Helix-turn-helix domain from Betaproteobacteria: a minibinder, one change at a time

The target is a helix-turn-helix protein from Betaproteobacteria, possibly one domain of a longer chain.

Target sequence: MDAERTPPTMTYAEMKEKMLSDPAVRAEYERIEREEMPMLDAILKARKEAGLTQAQVAERMGTKATAVARLENALITGKPSPSLNTLRKYAAALGKNLEVRFS
Starting binder, the first reference: MLRQLRFVLRVARKMKSSETLRAALDYIANVANKREGAESILEQVERVDRNDPAEMKRVLIEALKQLIRILEEEEQ

Predicted structure:
């Protein structure tokens, strides 16, 4: 057990194991995986499939590239939440339809 | 890697315990140590007071944002 006397090595899996040993962190981790990450994955997939630059997305949305950059940063970090109308316009710029379900 | 880092960034906002924060900082140090251009990130992570959870959290979030930016630029 020389962790304090040698440079630490910490893989993602090791860090995850330590995080999940704390029940409060585990609950938040599981909520984010269930409730936030599927939308982020879908957005990034749609963005990649469209093959558009932020400037090209902005042109389709009728806005500036800096506004698209702010929107994408908000989607990536999870805050602030954009309006549904903004998300609909963004999805349309990528050739997608925004669908909302209550389950 | 980017998905993992983006995920950790969201979780980091909810971390409060020193043990959890230290583990995340050690992971980020390991990632930063393997990349040219991440030396300032590594320095910040290594300097933080490991007995100060609020400061560890602030440094962790900033380090994650910077590292994500480096990796996003590499994908271009």
């Amino acid at each position: 057990m020389d962790a304090e006397r040698t440079p630490p090595t910490m893989t993602y899996a090791e860090m995850k194991e330590k995080m999940l040993s704390d029940p409060a962190v585990r609950a938040e981790y599981e909520r984010i995986e269930r409730e936030e990450m599927p939308m982020l994955d879908a957005i990034l997939k749609a963005r990649k499939e469209a093959g558009l630059t932020q400037a090209q997305v902005a042109e389709r949305m009728g806005t500036k590239a800096t506004a698209v950059a702010r929107l994408e940063n908000a989607l990536i970090t999870g805050k602030p939440s954009p309006s549904l109308n903004t998300l609909r316009k963004y999805a349309a710029a990528l050739g997608k339809n925004l669908e909302v379900r209550f389950s | 890697m980017l998905r993992q880092l983006r995920f950790v960034l969201r979780v980091a906002r909810k971390m409060k315990s020193s043990e959890t924060l230290r583990a995340a900082l050690d992971y980020i140090a390991n990632v930063a140590n393997k990349r040219e251009g991440a030396e300032s990130i590594l320095e910040q992570v290594e300097r933080v007071d490991r007995n100060d959870p609020a400061e560890m959290k602030r440094v962790l979030i900033e380090a994650l944002k910077q590292l994500i930016r480096i990796l996003e630029e590499e994908e271009q």

The structures and the effects on binding are all computed, not measured: each verdict rests on how a structure prediction model scored the interface.

1. Problem: Gln4 sits on the binder's helix 1. Can it become a longer, positively charged residue, Gln4Arg?
Solution: The mutant is expected to reduce affinity, so Gln4 stays. Both side chains lie against the target's Tyr12, but the binder's pose shifts. Its Val8 loses Tyr12, and Arg13 gives up a hydrogen bond to the backbone of the target's Thr77, while Arg10 gains one there. The bulk and charge of arginine may disturb the fit around Tyr12.

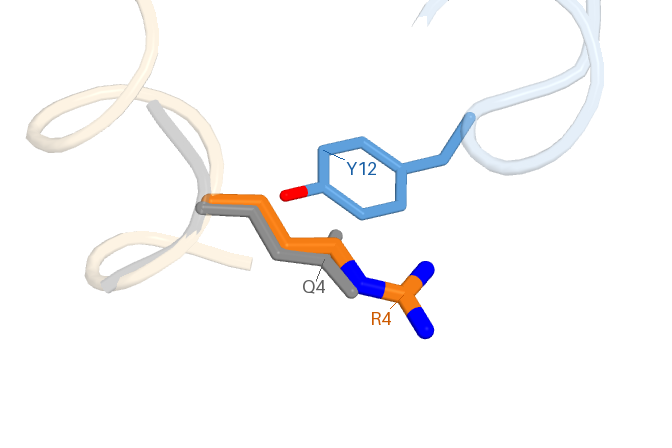
Gln4Arg beside the target's Tyr12, with the old side chain in gray, the new one in orange and the target in blue; the old binder is laid onto the new pose. Throughout, dashed lines are the polar contacts of just the one model drawn; a bond that most other predictions lack is treated as absent in the text.

2. Problem: If longer is one direction, what about shorter? Gln4Thr puts a small polar residue at the same place.
Solution: This change is predicted to be strongly damaging, and the reference keeps Gln4. Threonine still touches the target's Tyr12, but the binder's Val8 no longer does. A likely reason is that the smaller side chain covers less of the tyrosine.

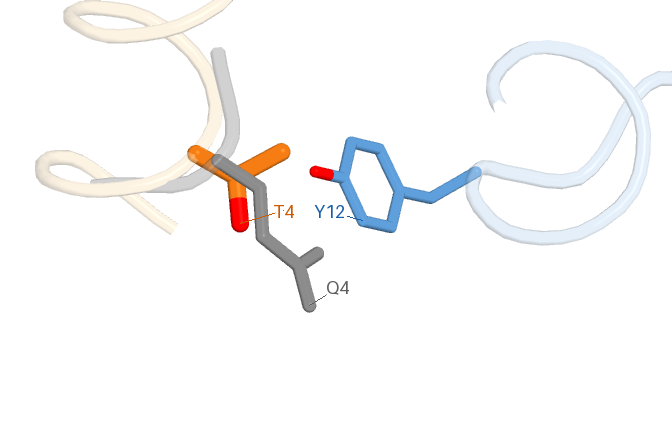
Gln4Thr and the target's Tyr12.

3. Problem: Arg3 lies near the start of helix 1. What happens if its charge is reversed, as in Arg3Glu?
Solution: A large loss of affinity is predicted, and the change is dropped. Arg3 rests on the target's Met37 and forms a salt bridge with Asp41; Glu3 keeps no steady contact. Nearby, the binder's Arg6 loses Leu44, and Phe7 loses Ile32 and Glu33 while picking up Met19. The simplest inference is that a negative side chain is repelled by Asp41.

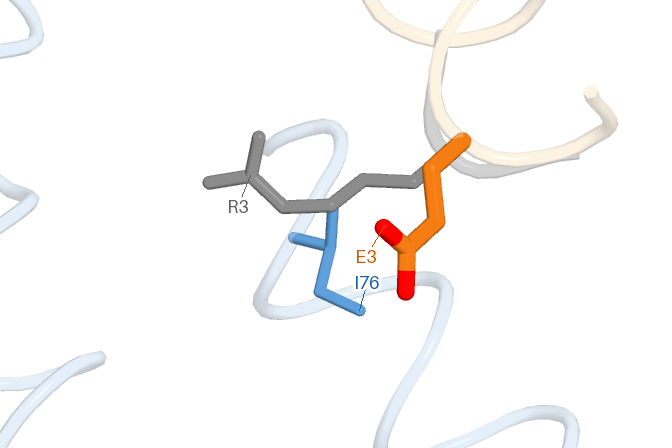
Arg3Glu, with the old binder laid onto the new pose and the target's Ile76 drawn.

4. Problem: Does position 3 need arginine itself, or just a positive charge? Arg3Lys asks exactly that.
Solution: Lysine is also predicted to be strongly damaging, so Arg3 remains. The salt bridge with the target's Asp41 survives, but the contact with Met37 goes, and the binder's Val8 loses Tyr12. Val11 gains Val25 and Glu28, without rescuing the prediction. Charge alone seems not to be enough here; the larger arginine probably also matters for covering Met37.

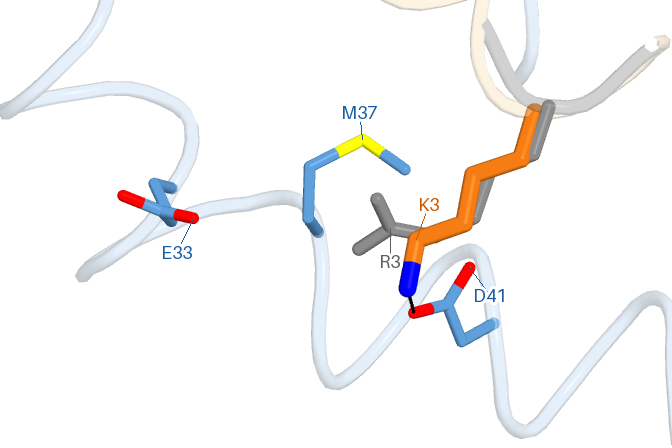
Arg3Lys near the target's Glu33, Met37 and Asp41.

5. Problem: Arg6 is one helical turn from Arg10 on helix 1. Would the same swap, Arg6Lys, be accepted here?
Solution: No: the mutant is expected to reduce affinity greatly, and the reference is unchanged. Arg6 lies against the target's Leu44 and Ile76, whereas Lys6 holds neither steadily. The effect spreads, as the binder's Arg3 loses its salt bridge with Asp41 and Phe7 loses Glu33 and Met37. Lysine, with its slimmer end, may cover this greasy patch less well.

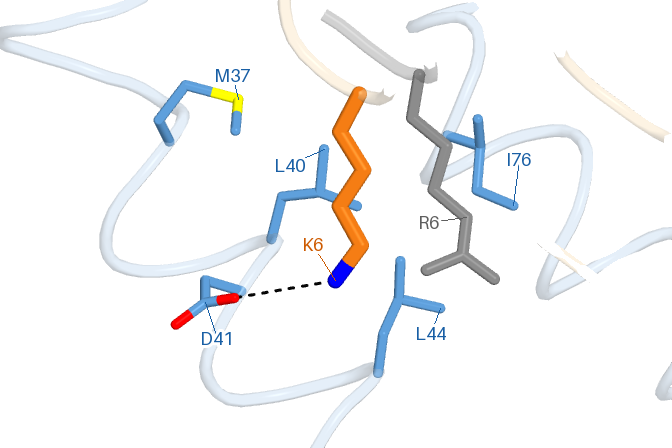
Arg6Lys among the target's Met37, Leu40, Asp41, Leu44 and Ile76.

6. Problem: Position 3 has been tried with a negative and a different positive residue. Can a neutral, polar one serve, as in Arg3Gln?
Solution: It is predicted to be strongly damaging, so Arg3 stays again. Gln3 makes only a glancing contact with the target's Ile76, and both Met37 and the Asp41 salt bridge are lost. Arg6, Phe7 and Val8 of the binder each lose a contact too. The backbone of the binder's Lys16 gains a hydrogen bond to Asp22, which does not make up for this. Glutamine has no charge to offer Asp41, a plausible part of the cost.

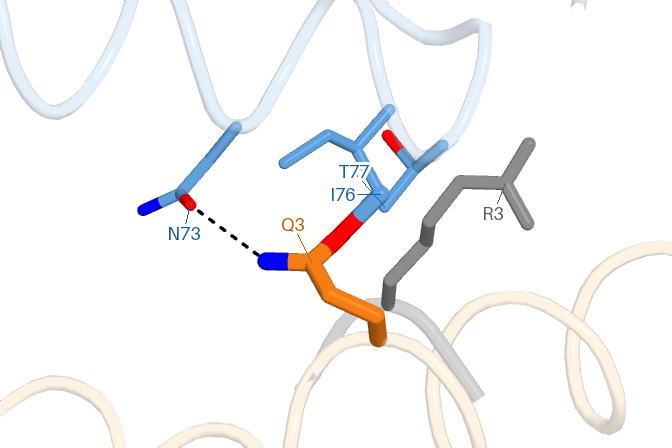
Arg3Gln with the target's Asn73, Ile76 and Thr77, the old binder laid onto the new pose.

7. Problem: Thr20 is on helix 2. What does trading its hydroxyl for a purely hydrophobic side chain do, in Thr20Val?
Solution: The change is predicted to be advantageous and is carried forward, so the reference now has Val20. Both residues touch the target's Met19, and the neighboring Glu19 of the binder now also lies along Lys18. A nonpolar valine probably suits the methionine better than threonine does.

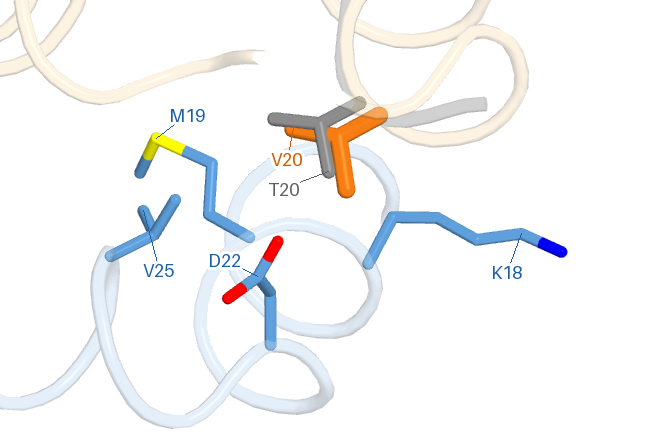
Thr20Val near the target's Lys18, Met19, Asp22 and Val25.

8. Problem: Leu42 is on helix 3 and has no steady contact with the target. Is it therefore free to become charged, as in Leu42Glu?
Solution: Far from it: a large drop in affinity is predicted, and Leu42 is kept. Glu42 only grazes the target's Pro8, while the binder's Val8 loses Met15 and Glu19 loses its packing against Lys18. These contacts explain little of so large an effect. Leucine may instead matter within the binder itself, though the contacts cannot show that.

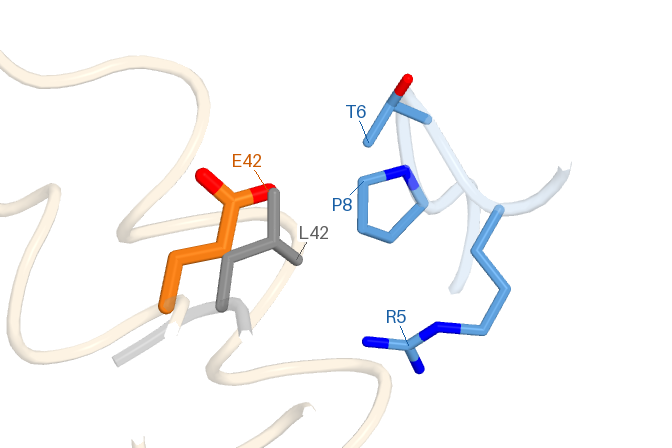
Leu42Glu with the target's Arg5, Thr6 and Pro8.

9. Problem: Glu19, on helix 2, neighbors the new Val20. Can it be shortened while keeping its charge, in Glu19Asp?
Solution: The change is predicted to be tolerated, with about the same affinity, and the reference keeps Glu19. Glutamate forms a salt bridge with the target's Lys18; aspartate has no steady contact, probably because it is shorter. Losing this pairing appears to cost little.

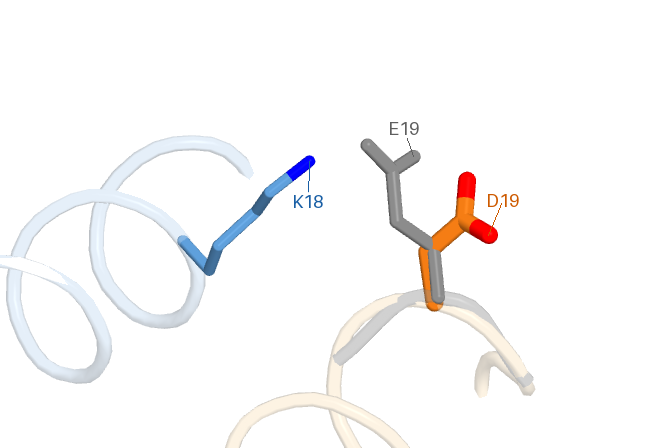
Glu19Asp and the target's Lys18.

10. Problem: Lys14 is near the end of helix 1. Would an uncharged, hydrophobic side chain do better there, as in Lys14Met?
Solution: The mutant is predicted to bind far more weakly, and Lys14 stays. Met14 keeps the contact with the target's Glu28 and even adds Ala24. Yet the binder's Val11 loses Tyr29, and Arg13 loses both Lys79 and its hydrogen bond to the backbone of Thr77. Methionine also brings no positive charge to the acidic Glu28, which may contribute.

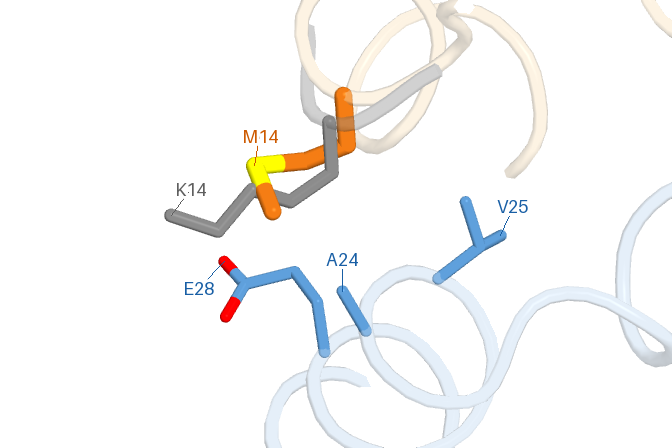
Lys14Met near the target's Ala24, Val25 and Glu28.

11. Problem: Phe7 is in the middle of helix 1's contact face. Can a more polar aromatic ring replace it, in Phe7His?
Solution: This change is expected to enhance affinity, and it is kept: the reference now carries Val20 and His7. Histidine holds all of phenylalanine's contacts, with Tyr29, Ile32, Glu33 and Met37 of the target, and adds a hydrogen bond to the backbone of Tyr29. The binder's Arg3 also gains a salt bridge with Glu33. The likely advantage is a ring that can stack and hydrogen bond at once.

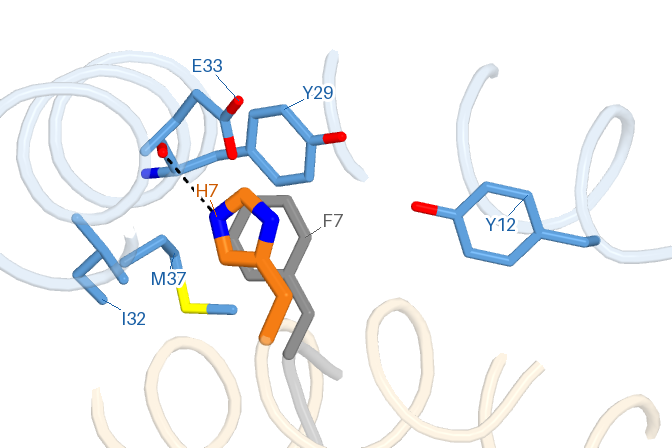
Phe7His with the target's Tyr12, Tyr29, Ile32, Glu33 and Met37.

12. Problem: Arg10 is one turn further along helix 1. Could a large aromatic residue cover more of the target, as in Arg10Trp?
Solution: It does cover more, but it is predicted to be strongly damaging, so Arg10 remains. Trp10 reaches Leu40 and Gly78 of the target in addition to Ile32 and Thr77. It loses the salt bridge with Glu36 and the hydrogen bond to the backbone of Leu75, keeping only the one to Ile76. Added surface seems not to repay the missing charge.

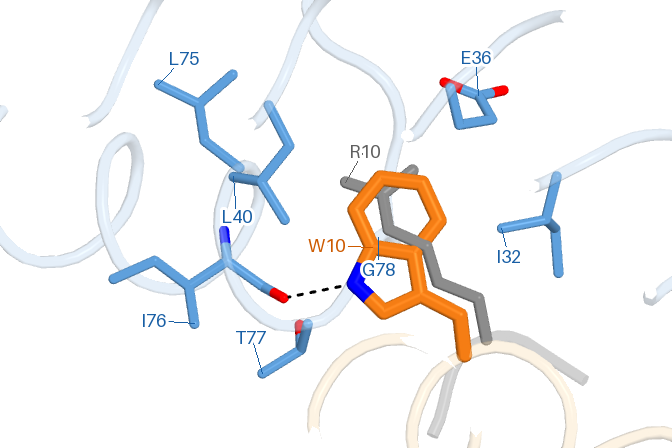
Arg10Trp among the target's Ile32, Glu36, Leu40, Leu75, Ile76, Thr77 and Gly78.

13. Problem: Val11 follows directly on helix 1. How much does its size matter, judging by Val11Ala?
Solution: Very little: the change is predicted to be neutral, and the reference stays as it is. Valine and alanine both touch the target's Tyr29, so the smaller side chain is apparently sufficient.

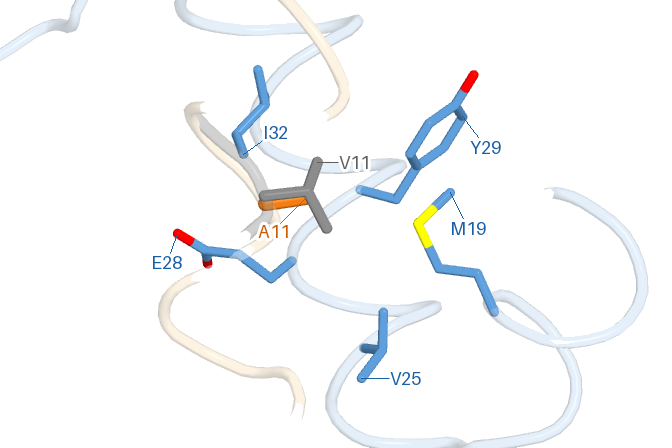
Val11Ala near the target's Met19, Val25, Glu28, Tyr29 and Ile32.

14. Problem: Ala24 is on helix 2. Can it lose its side chain altogether, in Ala24Gly?
Solution: This too is predicted to be tolerated, with no real change in affinity, and Ala24 is retained. Either residue only brushes the target's Met15, so there was little contact to lose.

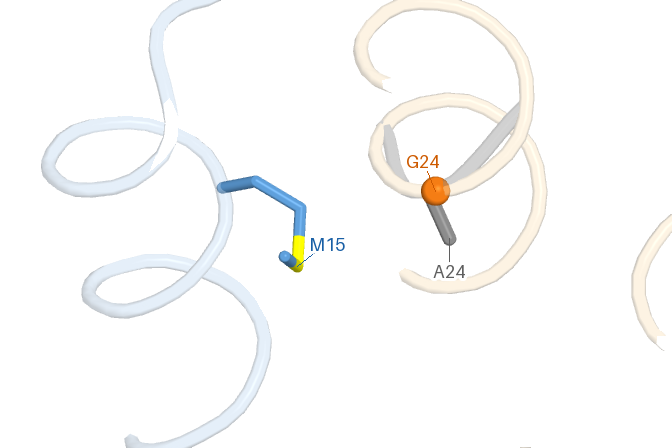
Ala24Gly and the target's Met15.

15. Problem: Tryptophan changed both shape and charge at position 10. What does a polar but neutral residue do, in Arg10Gln?
Solution: Affinity is again predicted to fall sharply, and Arg10 stays. Gln10 still touches the target's Ile32 and Thr77, but the salt bridge with Glu36 and the hydrogen bonds to the backbone of Leu75 and Ile76 all disappear. That agrees with the tryptophan mutant: the charged, polar contacts appear to matter most here.

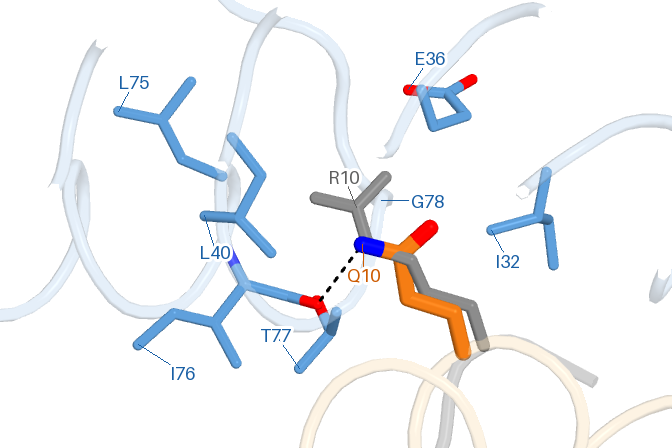
Arg10Gln with the target's Ile32, Glu36, Leu40, Leu75, Ile76, Thr77 and Gly78.

16. Problem: Shortening Glu19 is one test of its salt bridge; reversing its charge is a harsher one. What does Glu19Lys do?
Solution: It is predicted to be tolerated, at about the same affinity, and Glu19 is kept. The salt bridge with the target's Lys18 is gone, as expected when two positive charges meet, and Lys19 finds no steady contact. Together with the aspartate mutant, this suggests that the pairing adds little.

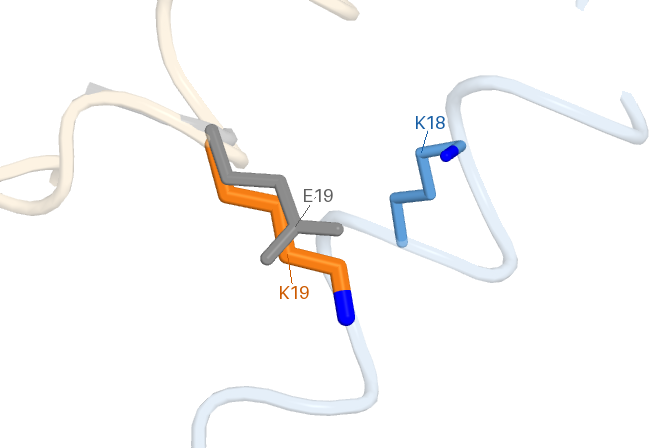
Glu19Lys and the target's Lys18.

The overall best design is the reference carrying Thr20Val and Phe7His, predicted to bind far better than the starting binder.

Final design: MLRQLRHVLRVARKMKSSEVLRAALDYIANVANKREGAESILEQVERVDRNDPAEMKRVLIEALKQLIRILEEEEQ

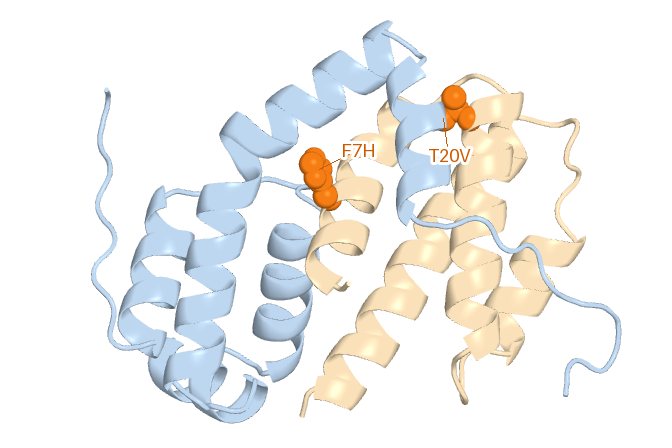
The whole final complex, target in pale blue and binder in pale orange, with the changed side chains, His7 and Val20, as orange spheres.

What this target wants from a binder

The predictions favor a helix 1 rich in arginine, set against a surface that mixes acidic and greasy residues. Position 3 wants arginine, to pair with the target's Asp41 and cover Met37; lysine, glutamine and glutamate all fare much worse. Position 6 also favors arginine over lysine, against Leu44 and Ile76. Position 10 needs arginine for Glu36 and the backbone of Leu75 and Ile76, and neither a larger aromatic nor a neutral polar residue replaces it.

Position 7 suits an aromatic ring that can also hydrogen bond, so histidine is preferred to phenylalanine. Position 4 favors glutamine beside Tyr12, and position 14 favors lysine near Glu28. On helix 2, position 20 does better with a hydrophobic valine against Met19.

Positions 11, 19 and 24 tolerate the changes tried, which leaves them open for other needs. Avoid giving up arginines for bulk or for a similar charge, and avoid a charge at position 42, even though it lies away from the target and the reason remains unclear.